# Side-chain chemistry at a nanobody interface with a nucleoside phosphorylase

A surface rich in amides, hydroxyls and carboxylates is difficult to bind, because water already satisfies these groups and a partner must replace the hydrogen bonds it displaces. The site considered here, on the strands and loops of a gammaproteobacterial pyrimidine/purine nucleoside phosphorylase, is such a surface, interspersed with aromatic rings. All structures and outcomes below are computed, and none has been checked by experiment.

Target sequence: MPEINQYFDGQVVSIAYQGEHLATTVGVMQSGRYTFNTTQHETMSIIDGEVRVKFAQHTEFTRFSSGSQFQVEADSQFDIEVLRPSAYLCTYS

Starting nanobody: QVQLQESGGGLVQAGGSLRLSCAASGSTSRIVATGWYRQAPGKQRELLASINKNGSTSYADSVKDRFTISRDNAKNTVYLQINSLKPEDTAVYYCNSLVRKSPRRFVEYWGQGTQVTVSS

Numbering is sequential along each chain and follows no antibody scheme. In the starting model, CDR3 lies along the target's Asn5, Tyr7, Phe8 and Asp9, while CDR2 meets its Asn37, Asp75, Gln77 and Asp79. Substitutions always refer to the nanobody, and each variant is compared with the current lead, initially this starting design.

## 1. A33L, S56G, R104E and F106A

Together, these substitutions in CDR1, CDR2 and CDR3 are predicted to destabilize the complex severely. Originally, Ala33 rests against target Asn37 and Ser56 grazes Gln77. Arg104 and Phe106 make backbone hydrogen bonds to target Asn5, with their side chains against Ala16 and Tyr7, respectively. The variant cannot be placed reliably on the target, so its contacts are unknown and no single substitution can be blamed.

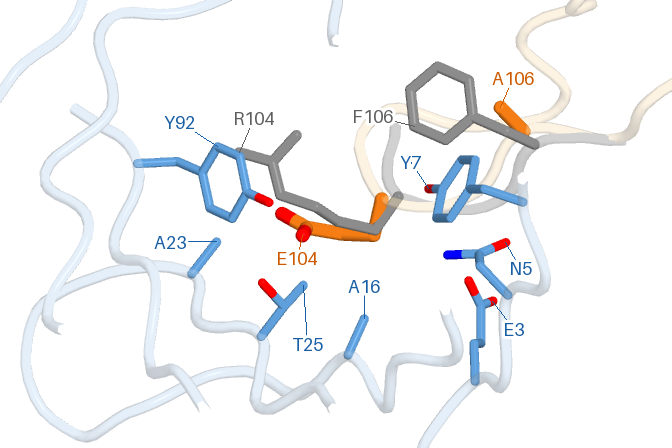
R104E and F106A near target Asn5, Tyr7 and Ala16, with the variant overlaid on the earlier pose (old side chains gray, new ones orange, target residues blue). In every panel, a dashed line is a polar contact in that particular model; some don't hold up in repeat predictions, and the text doesn't count them.

## 2. R104S

Predicted affinity rises with R104S in CDR3, making this the current lead. Serine keeps the backbone hydrogen bond to target Asn5 and settles against Ala23 and Tyr92, whereas arginine lay against Ala16. Elsewhere, nanobody Arg45 gains a salt bridge to target Asp9, and Val32 and Leu47 gain packing, although Ser58 loses its hydrogen bond to target Asp79. A smaller side chain may let the loop seat more closely.

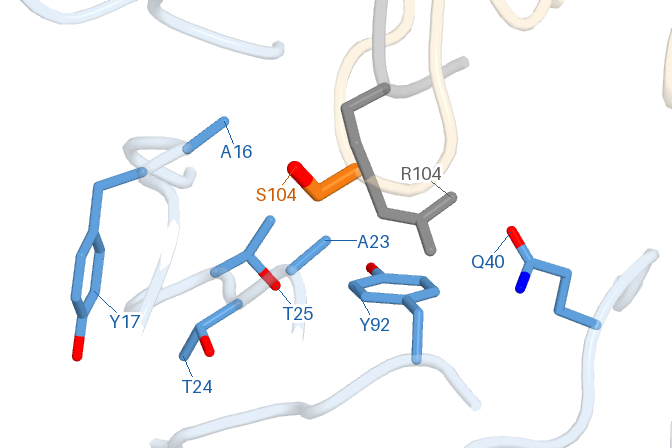
R104S with target Ala16, Ala23 and Tyr92.

## 3. S50N, N52H, R100E and F106R

The calculation favors this set, and all four substitutions are carried forward. In CDR2, Asn50 reaches further than serine, contacting target Thr35 and hydrogen-bonding to Asn37. His52 trades asparagine's hydrogen bond with target Asn37 for one to the Thr38 backbone, and lies against Asn37 and Asp75.

In CDR3, Glu100 keeps arginine's hydrogen bond to target Thr39 but gives up Gln40. Arg106 retains phenylalanine's contacts with the target's Asn5 and Tyr7, loses Tyr92 and adds a salt bridge to Glu42. Better polar pairing is a plausible explanation, though the individual contributions cannot be separated.

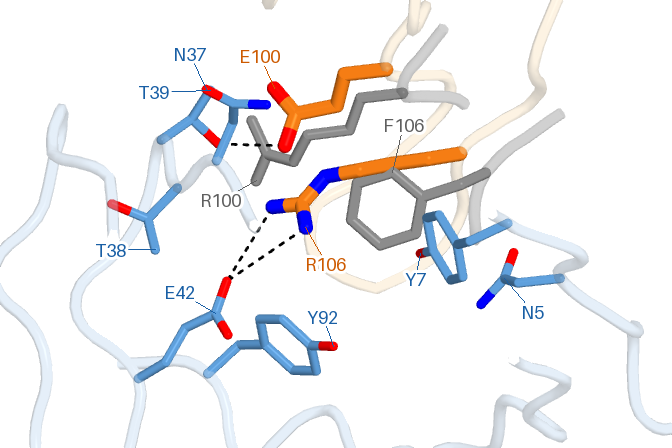
F106R and R100E with target Tyr7, Thr39 and Glu42.

## 4. K101R

K101R leaves predicted affinity essentially unchanged, and the current lead stands. The positive charge is conserved, and neither side chain at this CDR3 position holds a lasting contact with the target.

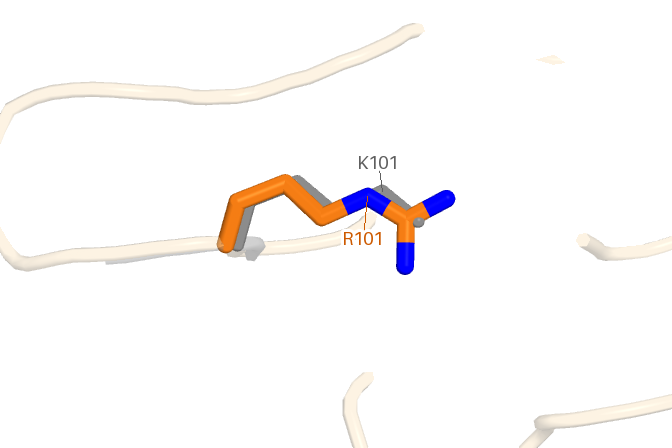
K101R, with no target residue near enough to draw.

## 5. S56L

S56L in CDR2 is predicted to stabilize the complex and is adopted. Serine only brushes target Gln77, whereas leucine lies across Ser76 and Gln77 and makes a backbone hydrogen bond to the latter. Even polar residues offer methylene groups to pack against, and leucine appears to have a suitable size and shape to cover them.

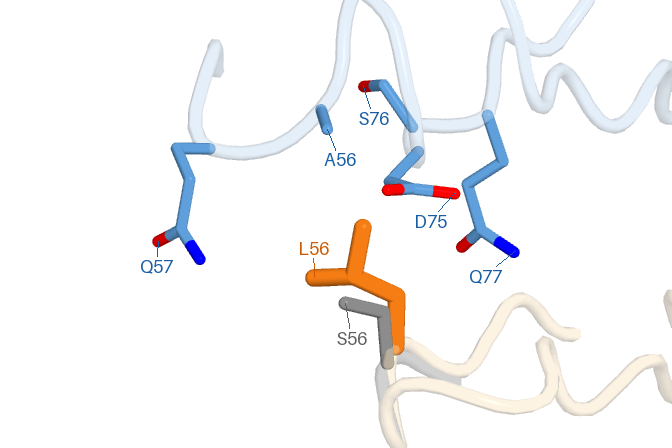
S56L beside target Ser76 and Gln77.

## 6. N54S

The calculation is indifferent to N54S, which is not retained. In CDR2, Asn54 hydrogen-bonds to the backbone of target Asp75, which the shorter serine scarcely reaches. That bond may be worth little more than the bonds to water it replaces.

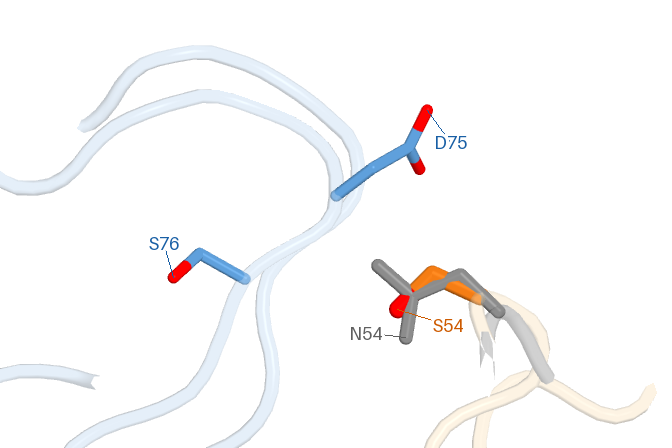
N54S beside target Asp75 and Ser76.

## 7. V32Y, S58K and R106S

Predicted affinity falls sharply with this combination. In CDR1, Tyr32 adds target Asn37 to valine's contact with Thr39. In CDR2, however, Lys58 finds no steady partner, despite a charge complementary to target Asp79, to which the current lead's serine is hydrogen-bonded. Ser106 keeps only a glancing contact with target Tyr7, forfeiting arginine's bonds to Asn5, the Asn37 backbone and Glu42. Nanobody Asp61 also loses its salt bridge to target Arg33. These losses probably outweigh the added packing, but none is isolated.

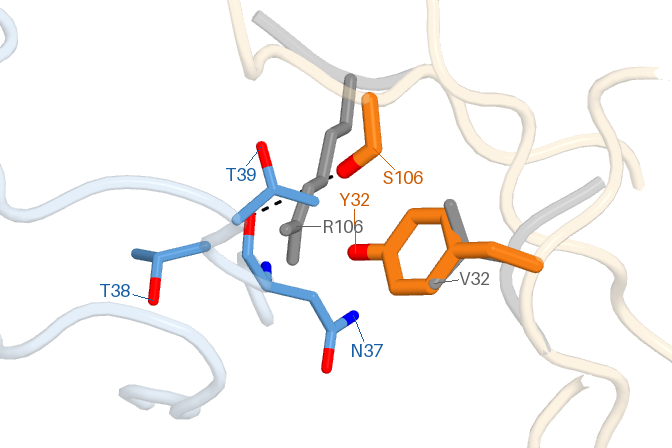
R106S and V32Y near target Asn37, Thr38 and Thr39, with the old binder overlaid on the new pose.

## 8. K101R

Repeated on the lead that now carries Leu56, K101R is again neutral in the calculation and is set aside. Neither lysine nor arginine engages the target persistently.

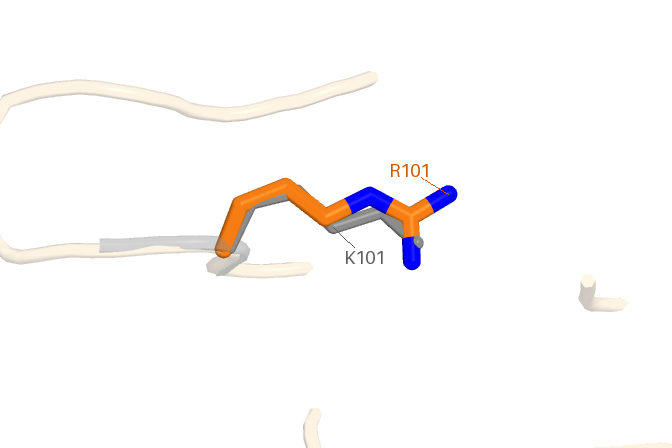
K101R, with no target residue within drawing range.

## 9. T28V

Predicted affinity holds steady with T28V, so the current lead keeps threonine. Exchanging a hydroxyl for a methyl group preserves shape at this CDR1 position, where neither residue has a stable target contact.

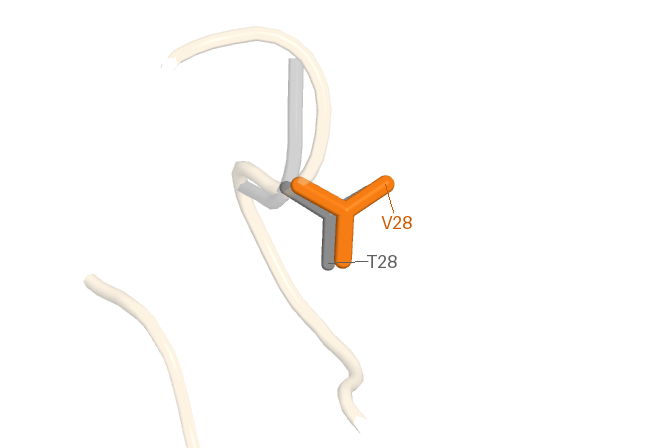
T28V, with no target residue close enough to show.

## 10. L56I, S58T and R106T

These three β-branched replacements are strongly disfavored by the calculation. Ile56 still touches target Gln77 but loses leucine's backbone hydrogen bond and its contact with Ser76. Thr58 hydrogen-bonds to target Gln77 in place of Asp79. Thr106 bonds to target Tyr7 but abandons Asn5, Asn37 and Glu42, while nanobody Trp110 separates from target Asp9. The new hydrogen bonds apparently cannot make up for the lost reach, although the damage cannot be assigned to one position.

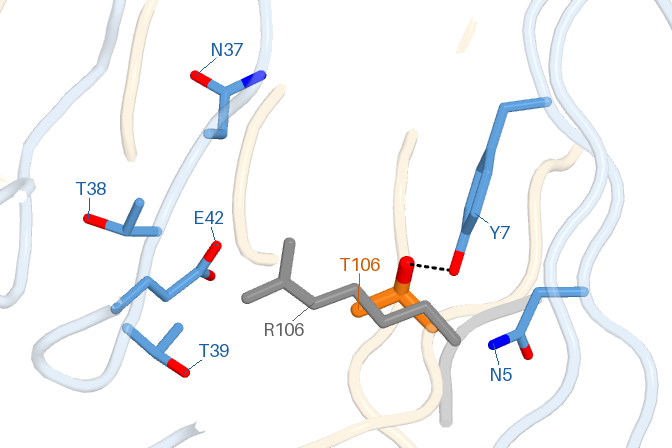
R106T with target Asn5, Tyr7, Asn37 and Glu42.

## 11. T28V, L98D and K101R

Predicted affinity rises with this combination, which becomes the current lead. Val28 remains without a target partner. In CDR3, Asp98 only skims target Tyr7 and Asn37, where leucine packed against Tyr7, and Arg101 now forms a salt bridge with target Glu3. Nanobody Val32, Glu108 and Trp110 gain contacts with target Asn37, Asp9 and Phe8, respectively, while the salt bridges to target Arg33 and Glu42 disappear.

Since T28V and K101R are each neutral alone, L98D may reposition CDR3 so that Arg101 finds a partner. This remains an inference, because L98D is not tested alone.

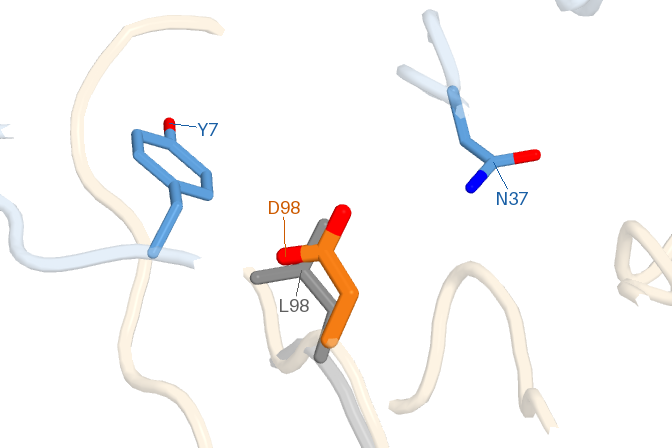
L98D near target Tyr7 and Asn37.

## 12. R105D

The CDR3 charge reversal R105D is predicted to destabilize the complex and is rejected. Arginine lies against target Glu3 and forms a salt bridge with it, whereas aspartate brings a like charge close. Although Asp105 hydrogen-bonds to target Asn5, nanobody residues 104 and 106 both lose their backbone bonds to that residue, and Arg106 bonds to target Tyr7 and Thr39. Repulsion probably displaces the loop.

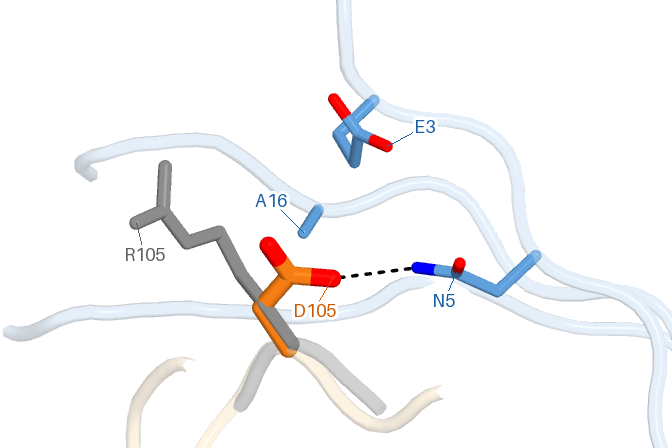
R105D with target Glu3 and Asn5.

## 13. P103H

Predicted affinity falls with P103H in CDR3, and proline is kept. Histidine preserves the contact with target Gln40 and adds a hydrogen bond to it, so the contacts do not explain the result. Proline's restriction of the backbone may help hold the loop in shape.

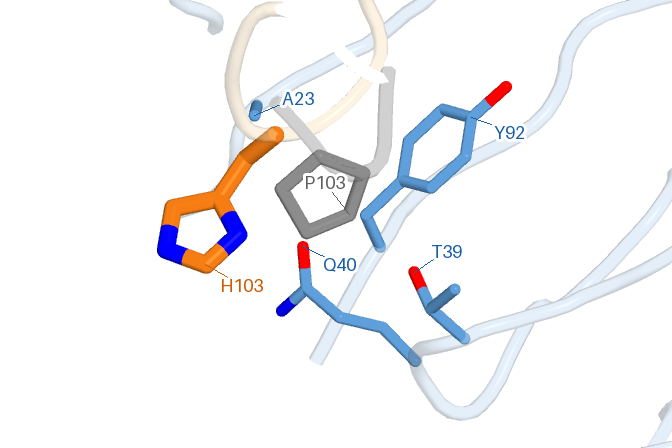
P103H near target Thr39 and Gln40.

## 14. S104Y

The calculation disfavors S104Y, and serine stays. Tyrosine retains the backbone bond to target Asn5 and the contact with Tyr92, and extends to Ala16 and Ala23. Broader contact is therefore not enough. Serine also outperforms arginine here, which suggests that this position accommodates bulk poorly.

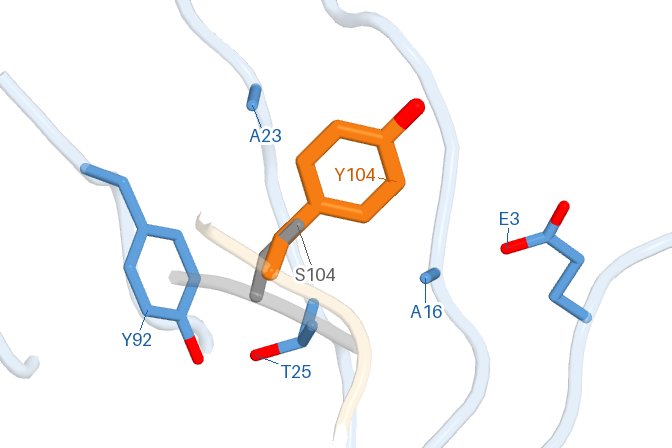
S104Y with target Ala16, Ala23 and Tyr92.

## 15. K53R

K53R in CDR2 makes no appreciable difference to predicted affinity and is not carried forward. Lysine lies just within reach of target Thr39 and Asp75. Arginine forms a salt bridge with Asp75, and nanobody His52 gains contact with target Ser76. The cost of desolvating the charges may cancel the benefit.

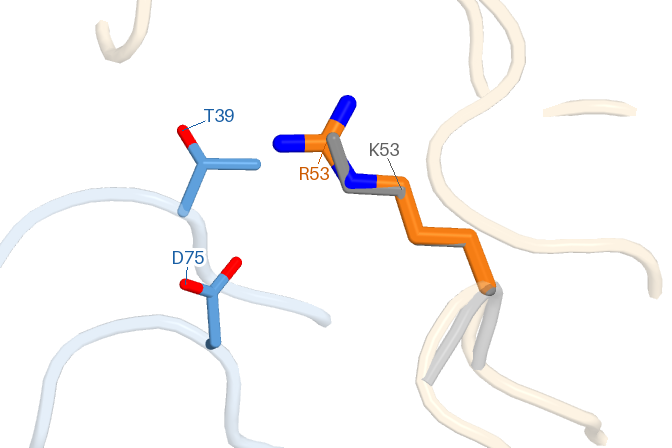
K53R with target Thr39 and Asp75.

## 16. L56F, T57V and S58T

This run of CDR2 substitutions is predicted to destabilize the complex greatly. Phe56 keeps target Gln77 but exchanges Ser76 for Ala56. Val57, like the threonine before it, hardly engages target Gln77, and Thr58 again bonds to Gln77 in place of Asp79. Nanobody Leu47 loses target Tyr34 and Thr35, and Trp110 loses Phe8. These framework losses suggest that the whole domain shifts, though the responsible substitution is unknown.

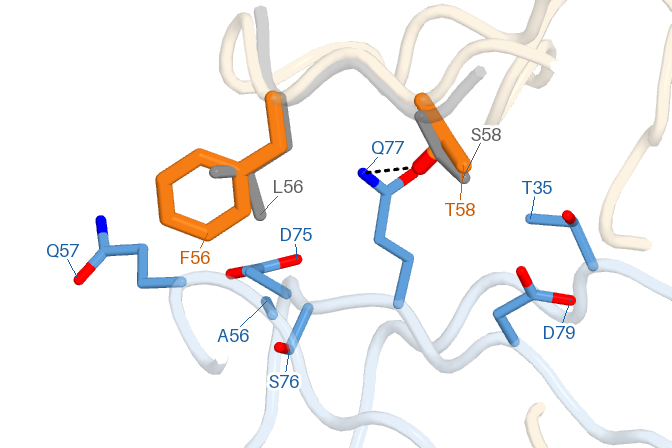
L56F and S58T with target Ala56, Ser76, Gln77 and Asp79.

## 17. L56W

Predicted affinity falls with L56W, and leucine is retained. Tryptophan keeps target Ser76 and Gln77 and spreads onto the target's Ala56 and Gln57. The contacts offer no clear cause, but the rigid indole may fit less well than leucine despite touching more of the surface.

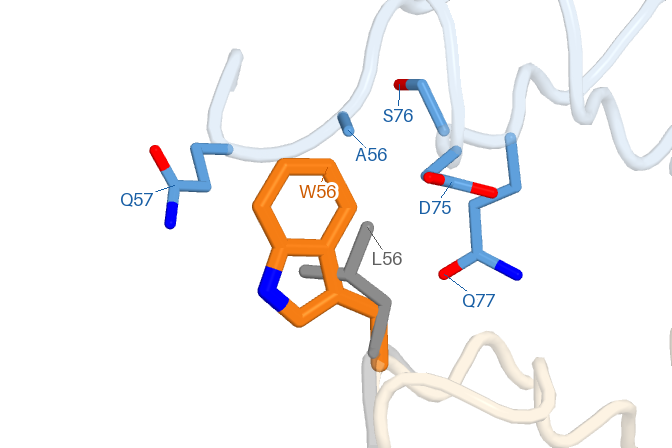
L56W with target Ala56, Gln57, Ser76 and Gln77.

## The resulting design and the requirements of the site

The best design overall is variant 11, which carries T28V, S50N, N52H, S56L, L98D, R100E, K101R, R104S and F106R. Its interface is modelled with confidence, and its predicted affinity is far above that of the starting nanobody.

Final sequence: QVQLQESGGGLVQAGGSLRLSCAASGSVSRIVATGWYRQAPGKQRELLANIHKNGLTSYADSVKDRFTISRDNAKNTVYLQINSLKPEDTAVYYCNSDVERSPSRRVEYWGQGTQVTVSS

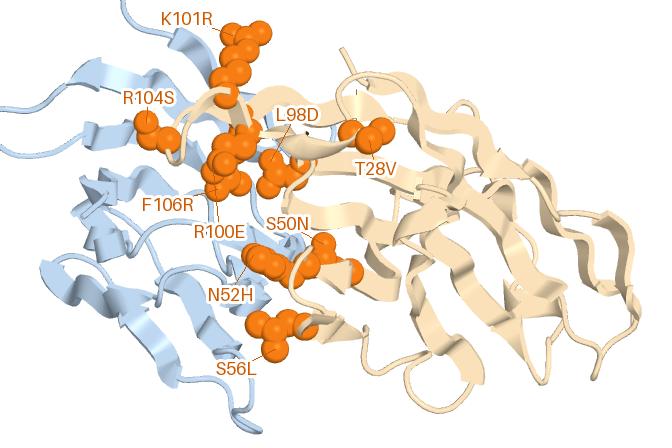
The final complex, with the target pale blue, the nanobody pale orange and side chains that differ from the start as orange spheres.

In CDR3, the predictions favor backbone hydrogen bonds from positions 104 and 106 to target Asn5, with a small serine at 104, proline at 103 and a positive side chain at 105 facing target Glu3. Arg106, reaching across target Tyr7 to Asn37, and the pairing of Asp98 with Arg101 belong to favored combinations, although their separate contributions are unresolved. Nanobody Glu108 and Trp110 complete the contact at target Phe8 and Asp9.

In CDR2, the clearest predicted preference is for leucine at 56, covering target Ser76 and Gln77. Asn50 and His52 supply polar partners for target Asn37 and Thr38, and Ser58 supplies one for Asp79. Positions 28, 53 and 54 tolerate the conservative substitutions tried.

The calculation argues against an acid at 105, histidine at 103, bulk at 104 and tryptophan at 56. Every variant that places a short side chain at 106 or replaces Ser58 also fares badly, though always alongside other substitutions. Across this site, the predictions favor side chains matched in size and charge to their surroundings, and an extra contact alone does not reliably help.